Scientist: The target is Drosophila acylphosphatase: MGTKDAATQTFRRKRAPPPLKAPESPNRSVQINSGSFFPLPEDKTIYNCSFEIFGIVQGVSFRMYTLRKATKLGVFGWCKNTLDDTVKGEIEGYARPFDAMRLWLQYSGSPTSRIDKCIFGETKKLTKFTYQDFTIRMD

The starting nanobody is: QVQLQESGGGLVQAGGSLRLSCAASGSVSSIFAMGWYRQAPGKQRELVAVILDDLPFYADSVKGRFTISRDNAKNTVYLQMDSLRPEDTAVYYCNAQGLLVTEPDYWGQGTQVTVSS

Predicted complex (target, then binder):
């Protein structure tokens, strides 16, 4: 492609992601007994899922902020940069920490990141933790 | 026990604005999320807005008109309501949720918002 004049174009990141959708409420129908956004859990089931984050998520301290957030919430697992300029990993936690971590991965991220898409794998129910901390894995 | 104190309700003309406040006090080990719900006469209580740290979520009916914010140092959440409509008339309830599975959800006693034509 030819060079463009500065007056006619603002250069964007090399990967031009699809247009962002507005965030959707994760629970618009919270009702009745608890009536709250995060329903009160009945047990100590542990939830696990994989994730992959697309956007401007490498070179923006994303993995470090993921580690900090997971540690604050008591969520275990791991994350790493991929060769496809994404961040992937796995999270494991009790219901509310797990849900909060998913919302953070989907909508927040690190201060200078831009999250274009977050794909979660199948959520699994576990009887015990398979991870004992949250780690950053190297490439 | 946690106590939630709402303020800022009242009567306002359509197109006007109100700002609700909800201060949390008491013995909560951590407040994970705070938000606002409303209940109009003859209707079920519905979510208006919730804030998790600095991440807000809104019901479709209030997006663009209402803004939720939180002062974590004061354990206080605010709801700025602009461009009010008669259908926003309801009792507005503050809610706080703890992070731990053993903490109950907490509800305020509600504050009336009435929007007249």

Colleague: All structures and binding effects here are computed predictions, not measurements.

Scientist: Numbering each chain sequentially, what about binder swaps F57D and G98P? F57 in CDR2 packs against target P26, F37 and L103; G98 in CDR3 makes a backbone hydrogen bond to target R96.

Colleague: This mutant is expected to be a much weaker binder, with no reliable pose. Aspartate puts charge in a greasy patch and proline restricts the backbone, so either could be responsible.

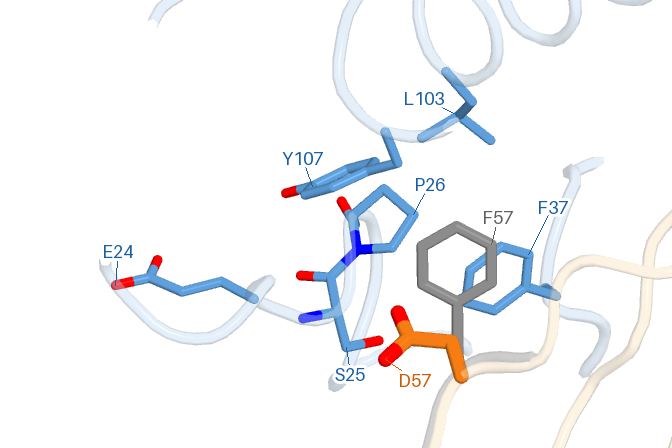
F57D overlaid on the earlier pose near target P26, F37 and L103, with the old side chain gray, the new orange and target residues blue. In every panel, a dashed line is a polar contact in that particular model; the text counts only contacts that most of the models share.

Scientist: And L99W? That CDR3 leucine rests on the target's helical residues L73 and P97.

Colleague: It is predicted to be deleterious. Its placement is uncertain; tryptophan may be too bulky there.

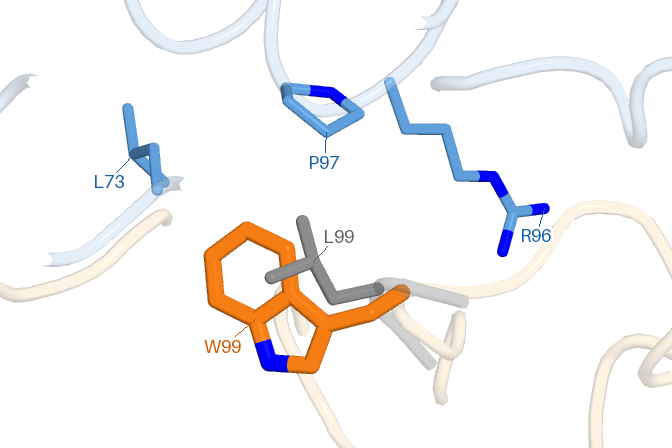
L99W overlaid on the earlier pose near target L73, R96 and P97.

Scientist: What of D53P with F57L? In CDR2, D53 forms a salt bridge with target K69, and F57 covers that greasy patch.

Colleague: The pair is predicted to be strongly deleterious, leaving no trustworthy pose. Losing the charge, losing the ring or stiffening the loop could each matter.

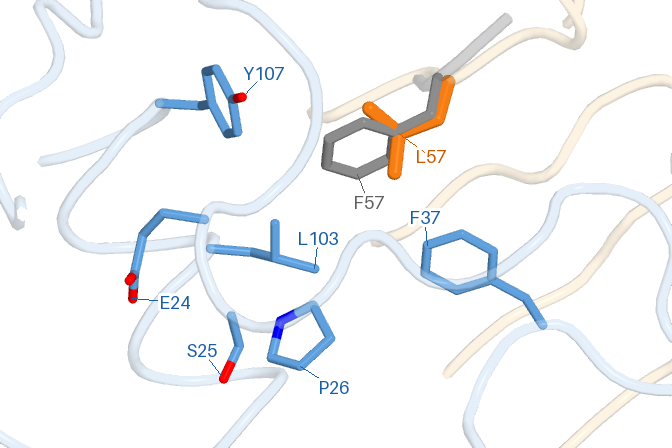
F57L near target P26, F37 and L103.

Scientist: In CDR3, V101 touches target P41 and K44, while D105 hydrogen-bonds to target S36 and pairs with R96. How do V101F and D105E fare?

Colleague: Expect a far weaker binder. The model cannot place it with confidence. Both side chains grow, perhaps causing crowding or misaligning the salt bridge.

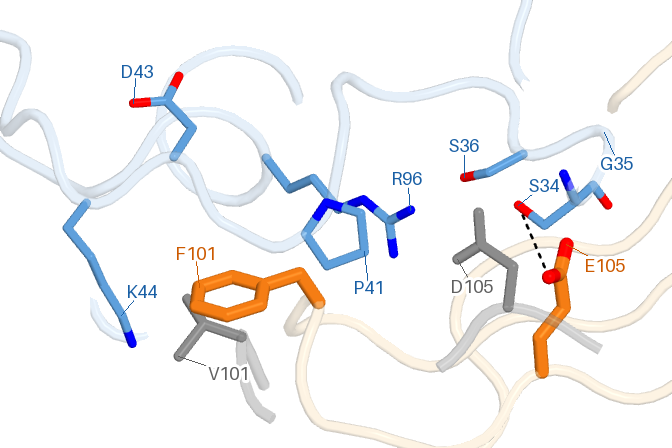
V101F and D105E near target S36, P41, K44 and R96.

Scientist: Take L52I with F57I. L52 in CDR2 lies against target A100 and L103, the latter shared with F57.

Colleague: Together they are predicted to be very deleterious, with no dependable pose. Isoleucine branches near the backbone and may fit this helix face poorly at either position.

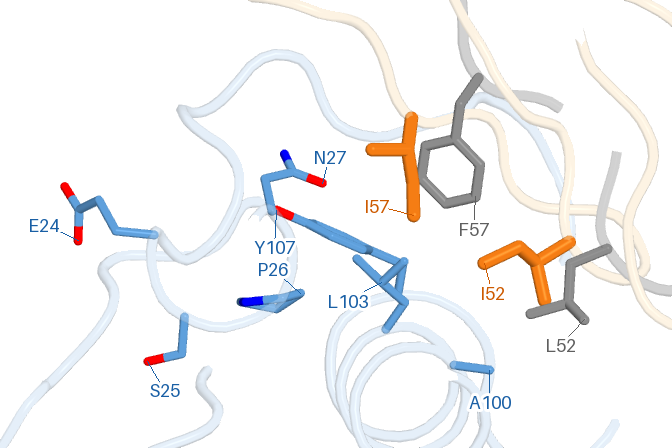
L52I and F57I near target P26, A100 and L103.

Scientist: What does V101L do, where valine meets target P41 and K44?

Colleague: It is predicted to be neutral, so the starting design remains the template. The pose shifts, leucine touches target K44 and Y94, and binder D53 gains a salt bridge to target K72. The changes apparently balance out.

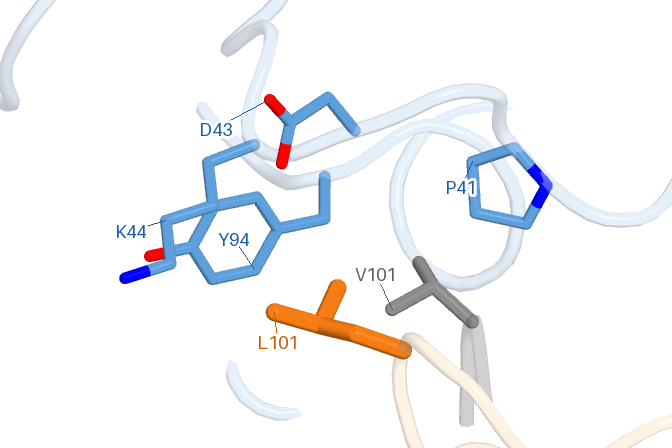
V101L near target P41, K44 and Y94.

Scientist: How about Y58M with G98S? Y58 in CDR2 only grazes target S25, and G98 has its backbone bond to target R96.

Colleague: This one is expected to be a stronger binder and becomes the template. M58 makes no lasting contact, S98 keeps the bond, and binder V101 loses target P41. These contacts don't explain the gain, though serine might steady the loop.

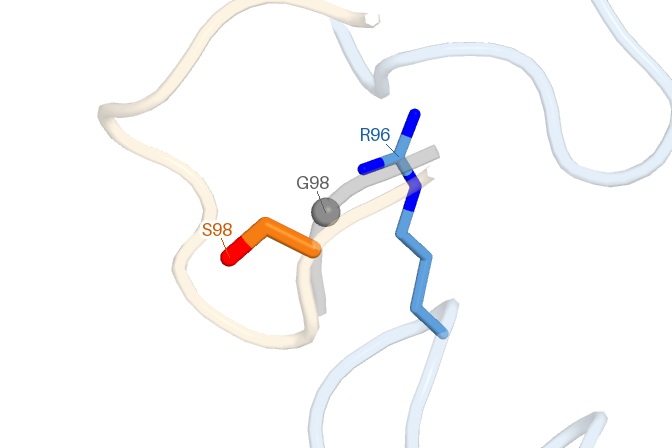
G98S beside target R96.

Scientist: On that template, what about D105N? The aspartate engages target S36 and R96.

Colleague: The swap is predicted to be highly deleterious, and no clear pose emerges. Asparagine is similar in size but uncharged, suggesting that the salt bridge matters.

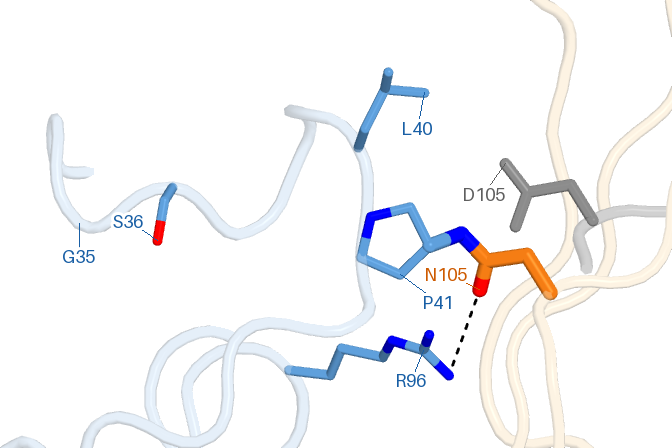
D105N near target S36 and R96.

Scientist: And L52Y with D54N, both in CDR2? L52 now touches target F38, A100 and L103, while D54 has no consistent partner.

Colleague: That mutant is expected to be a much weaker binder, without a credible pose. One swap adds bulk and the other removes charge; their effects can't be separated here.

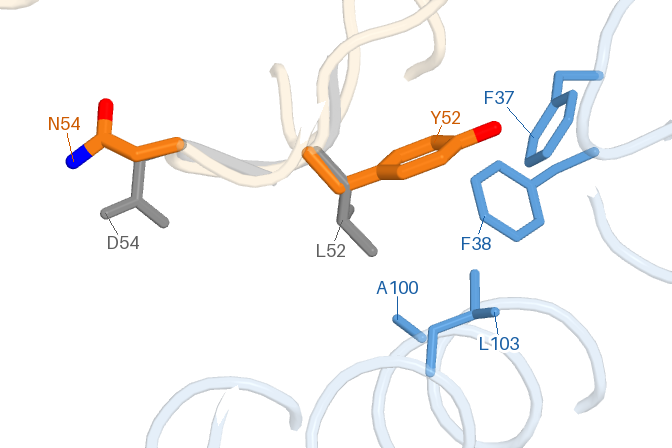
L52Y and D54N overlaid on the earlier pose near target F38, A100 and L103.

Scientist: Consider F32L with V101I. F32 in CDR1 sits against target F38, R96 and A100, and V101 against target K44.

Colleague: The combination is predicted to be beneficial, and both swaps enter the template. L32 keeps all three partners, and I101 reaches target P41 as well as K44. Binder L47 loses target F37, and binder Q97 loses target S36. A snugger hydrophobic fit at either swapped position might outweigh those losses.

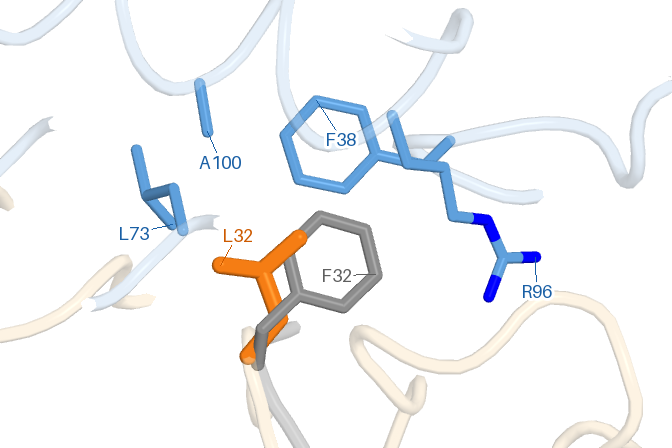
F32L near target F38, R96 and A100.

Scientist: What about D53S with P56M in CDR2? D53 pairs with target K69, and P56 brushes target P17 and L20.

Colleague: A far weaker binder is expected, and its pose is unresolved. Serine cannot form the salt bridge, and removing proline may loosen the loop.

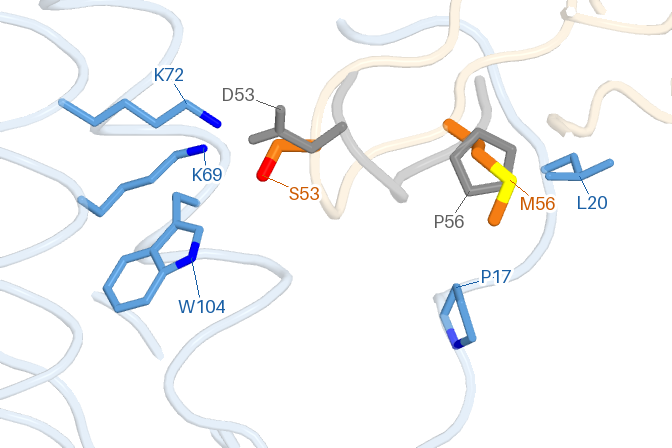
D53S and P56M overlaid on the earlier pose near target P17, L20 and K69.

Scientist: And L52Y alone, where leucine contacts target F38, A100 and L103?

Colleague: It is predicted to be strongly beneficial, giving a new template. Tyrosine retains those partners and hydrogen-bonds to the backbone of target A100, probably anchoring the ring against the helix. As the pose shifts, binder L99 trades target P97 for K72, and binder K63 leaves target L20. This casts suspicion on D54N in the earlier pair, although the template also differed then.

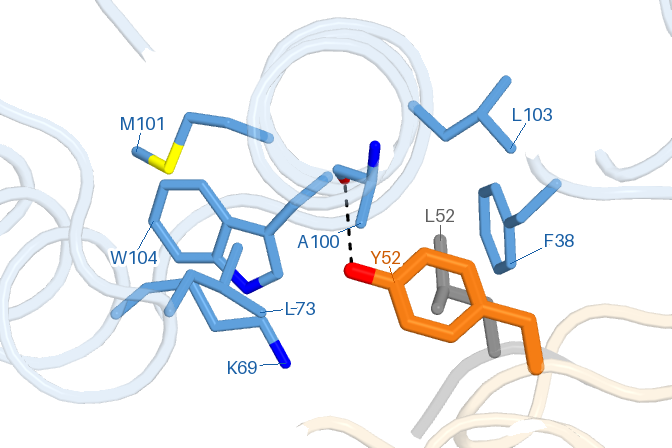
L52Y near target F38, A100 and L103.

Scientist: What happens with E103R? This binder glutamate in CDR3 only skims target P41.

Colleague: It is expected to make a much weaker binder. Arginine finds no stable partner, and the pose moves. Binder R45, L55 and P104 gain contacts, but binder L32 and A33 lose target F38, and binder Y37 loses target S36. Reversing the charge may unsettle CDR3 or repel the target's basic residues.

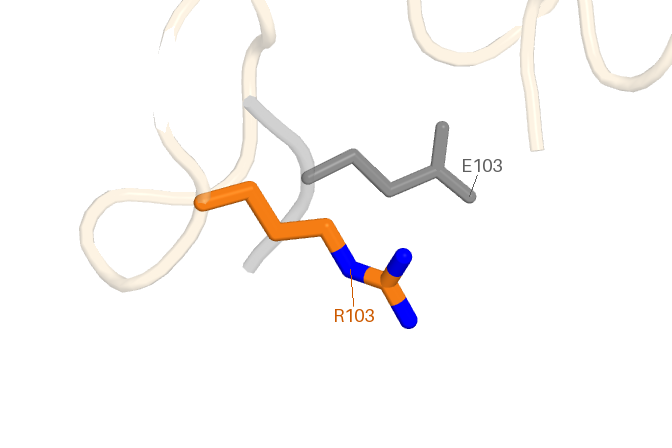
E103R, with no target residue close enough to draw.

Scientist: And D54R with A59V? Neither CDR2 residue holds a steady contact with the target.

Colleague: They are predicted to be severely deleterious together, with no convincing pose. Lost contacts can't explain that; altered loop shape or charge might.

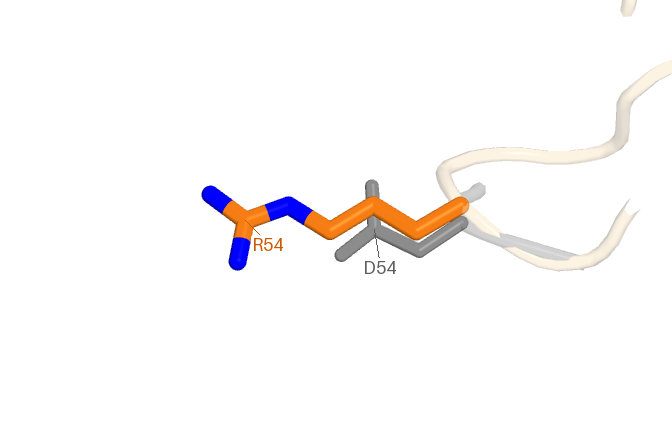
D54R overlaid on the earlier pose, with no target residue close enough to draw.

Scientist: How does D54E fare, replacing that same unpartnered aspartate?

Colleague: It too is expected to be a far weaker binder. Glutamate has no regular partner either, the pose shifts, and binder L99 loses target K72. Since the charge is preserved, aspartate's short side chain may be what supports the loop's shape.

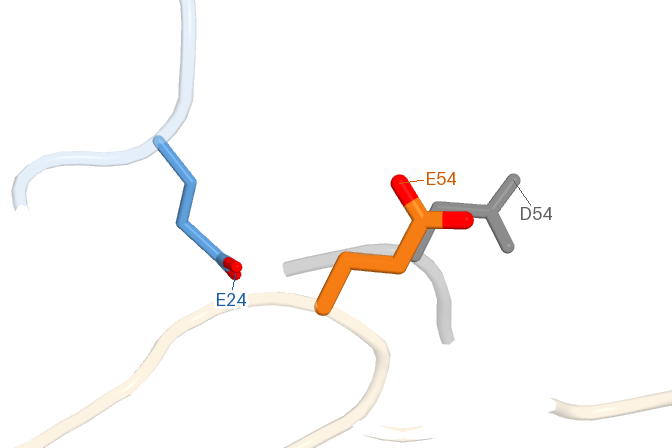
D54E near target E24.

Scientist: What about L99Q? The leucine now leans on target K72 and L73.

Colleague: The prediction is strongly deleterious, with the pose left uncertain. Glutamine is polar; taken with tryptophan's result, this suggests a site that prefers a medium-sized hydrophobic side chain.

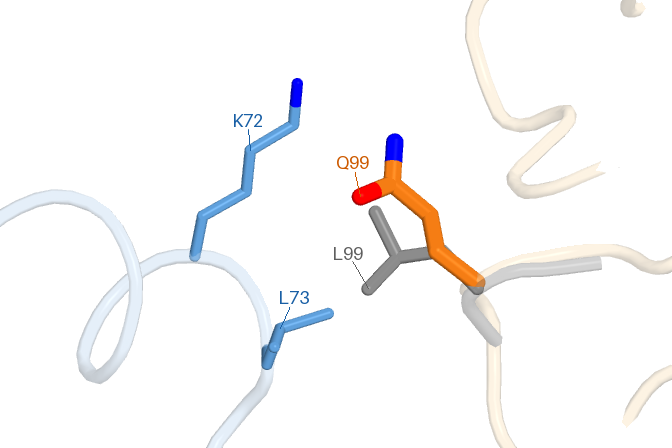
L99Q overlaid on the earlier pose near target K72 and L73.

Scientist: And F57Y with E103L? Binder F57 packs against target F37 and L103, and binder E103 lightly touches target P41.

Colleague: This mutant is expected to be a much weaker binder and lacks a reliable pose. The added hydroxyl may not fit, or the lost negative charge may matter.

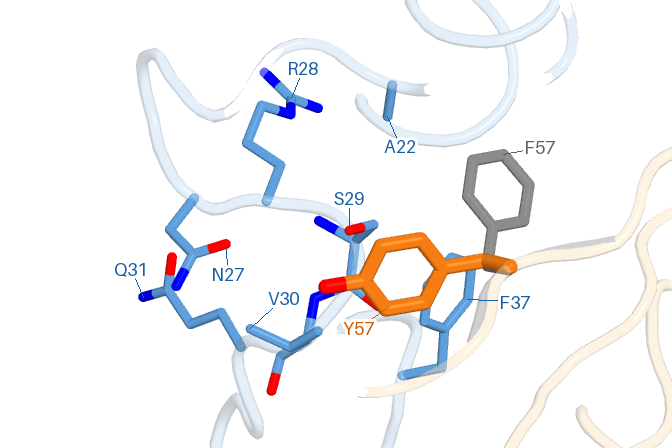
F57Y overlaid on the earlier pose near target N27, S29 and F37.

Scientist: Which design comes out best overall?

Colleague: The one carrying F32L, L52Y, Y58M, G98S and V101I. Its interface is confidently modelled, and it is expected to be a much stronger binder than the starting design: QVQLQESGGGLVQAGGSLRLSCAASGSVSSILAMGWYRQAPGKQRELVAVIYDDLPFMADSVKGRFTISRDNAKNTVYLQMDSLRPEDTAVYYCNAQSLLITEPDYWGQGTQVTVSS

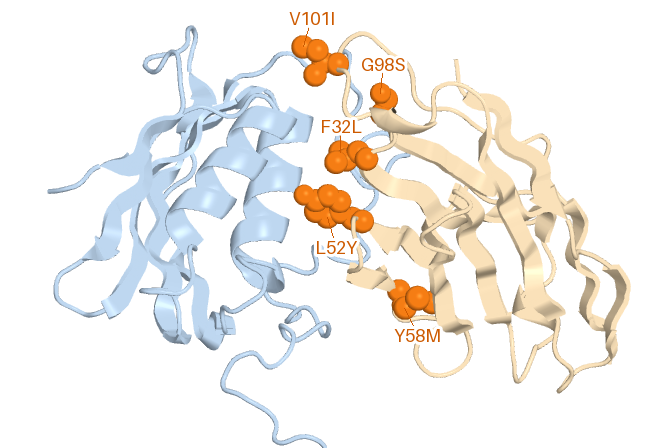
The final complex, with the target pale blue, the binder pale orange and side chains that differ from the start as orange spheres.

Scientist: So what does this target want from a binder?

Colleague: The predictions favor hydrophobic cover over the target's F37 and F38 loop and the neighboring helix at A100 and L103. Binder L32, A33, V50, Y52 and F57 supply it, with Y52 adding a backbone hydrogen bond. They also favor medium aliphatic side chains in CDR3: L99 against target K72 and L73, and I101, which ends up against target Y94 and P97.

Around that core, binder D53 pairs with target K69, and binder D105 with target R96 and S36. Binder Y37 and Q97 hydrogen-bond to the target loop's backbone, while S98's backbone holds target R96.

In the binder, the predictions argue against removing the charge at 105, putting bulky or polar residues at 99, or changing D54 and E103, despite their scant contact. Keeping D53 and F57 also looks prudent, though they were only ever changed alongside other swaps.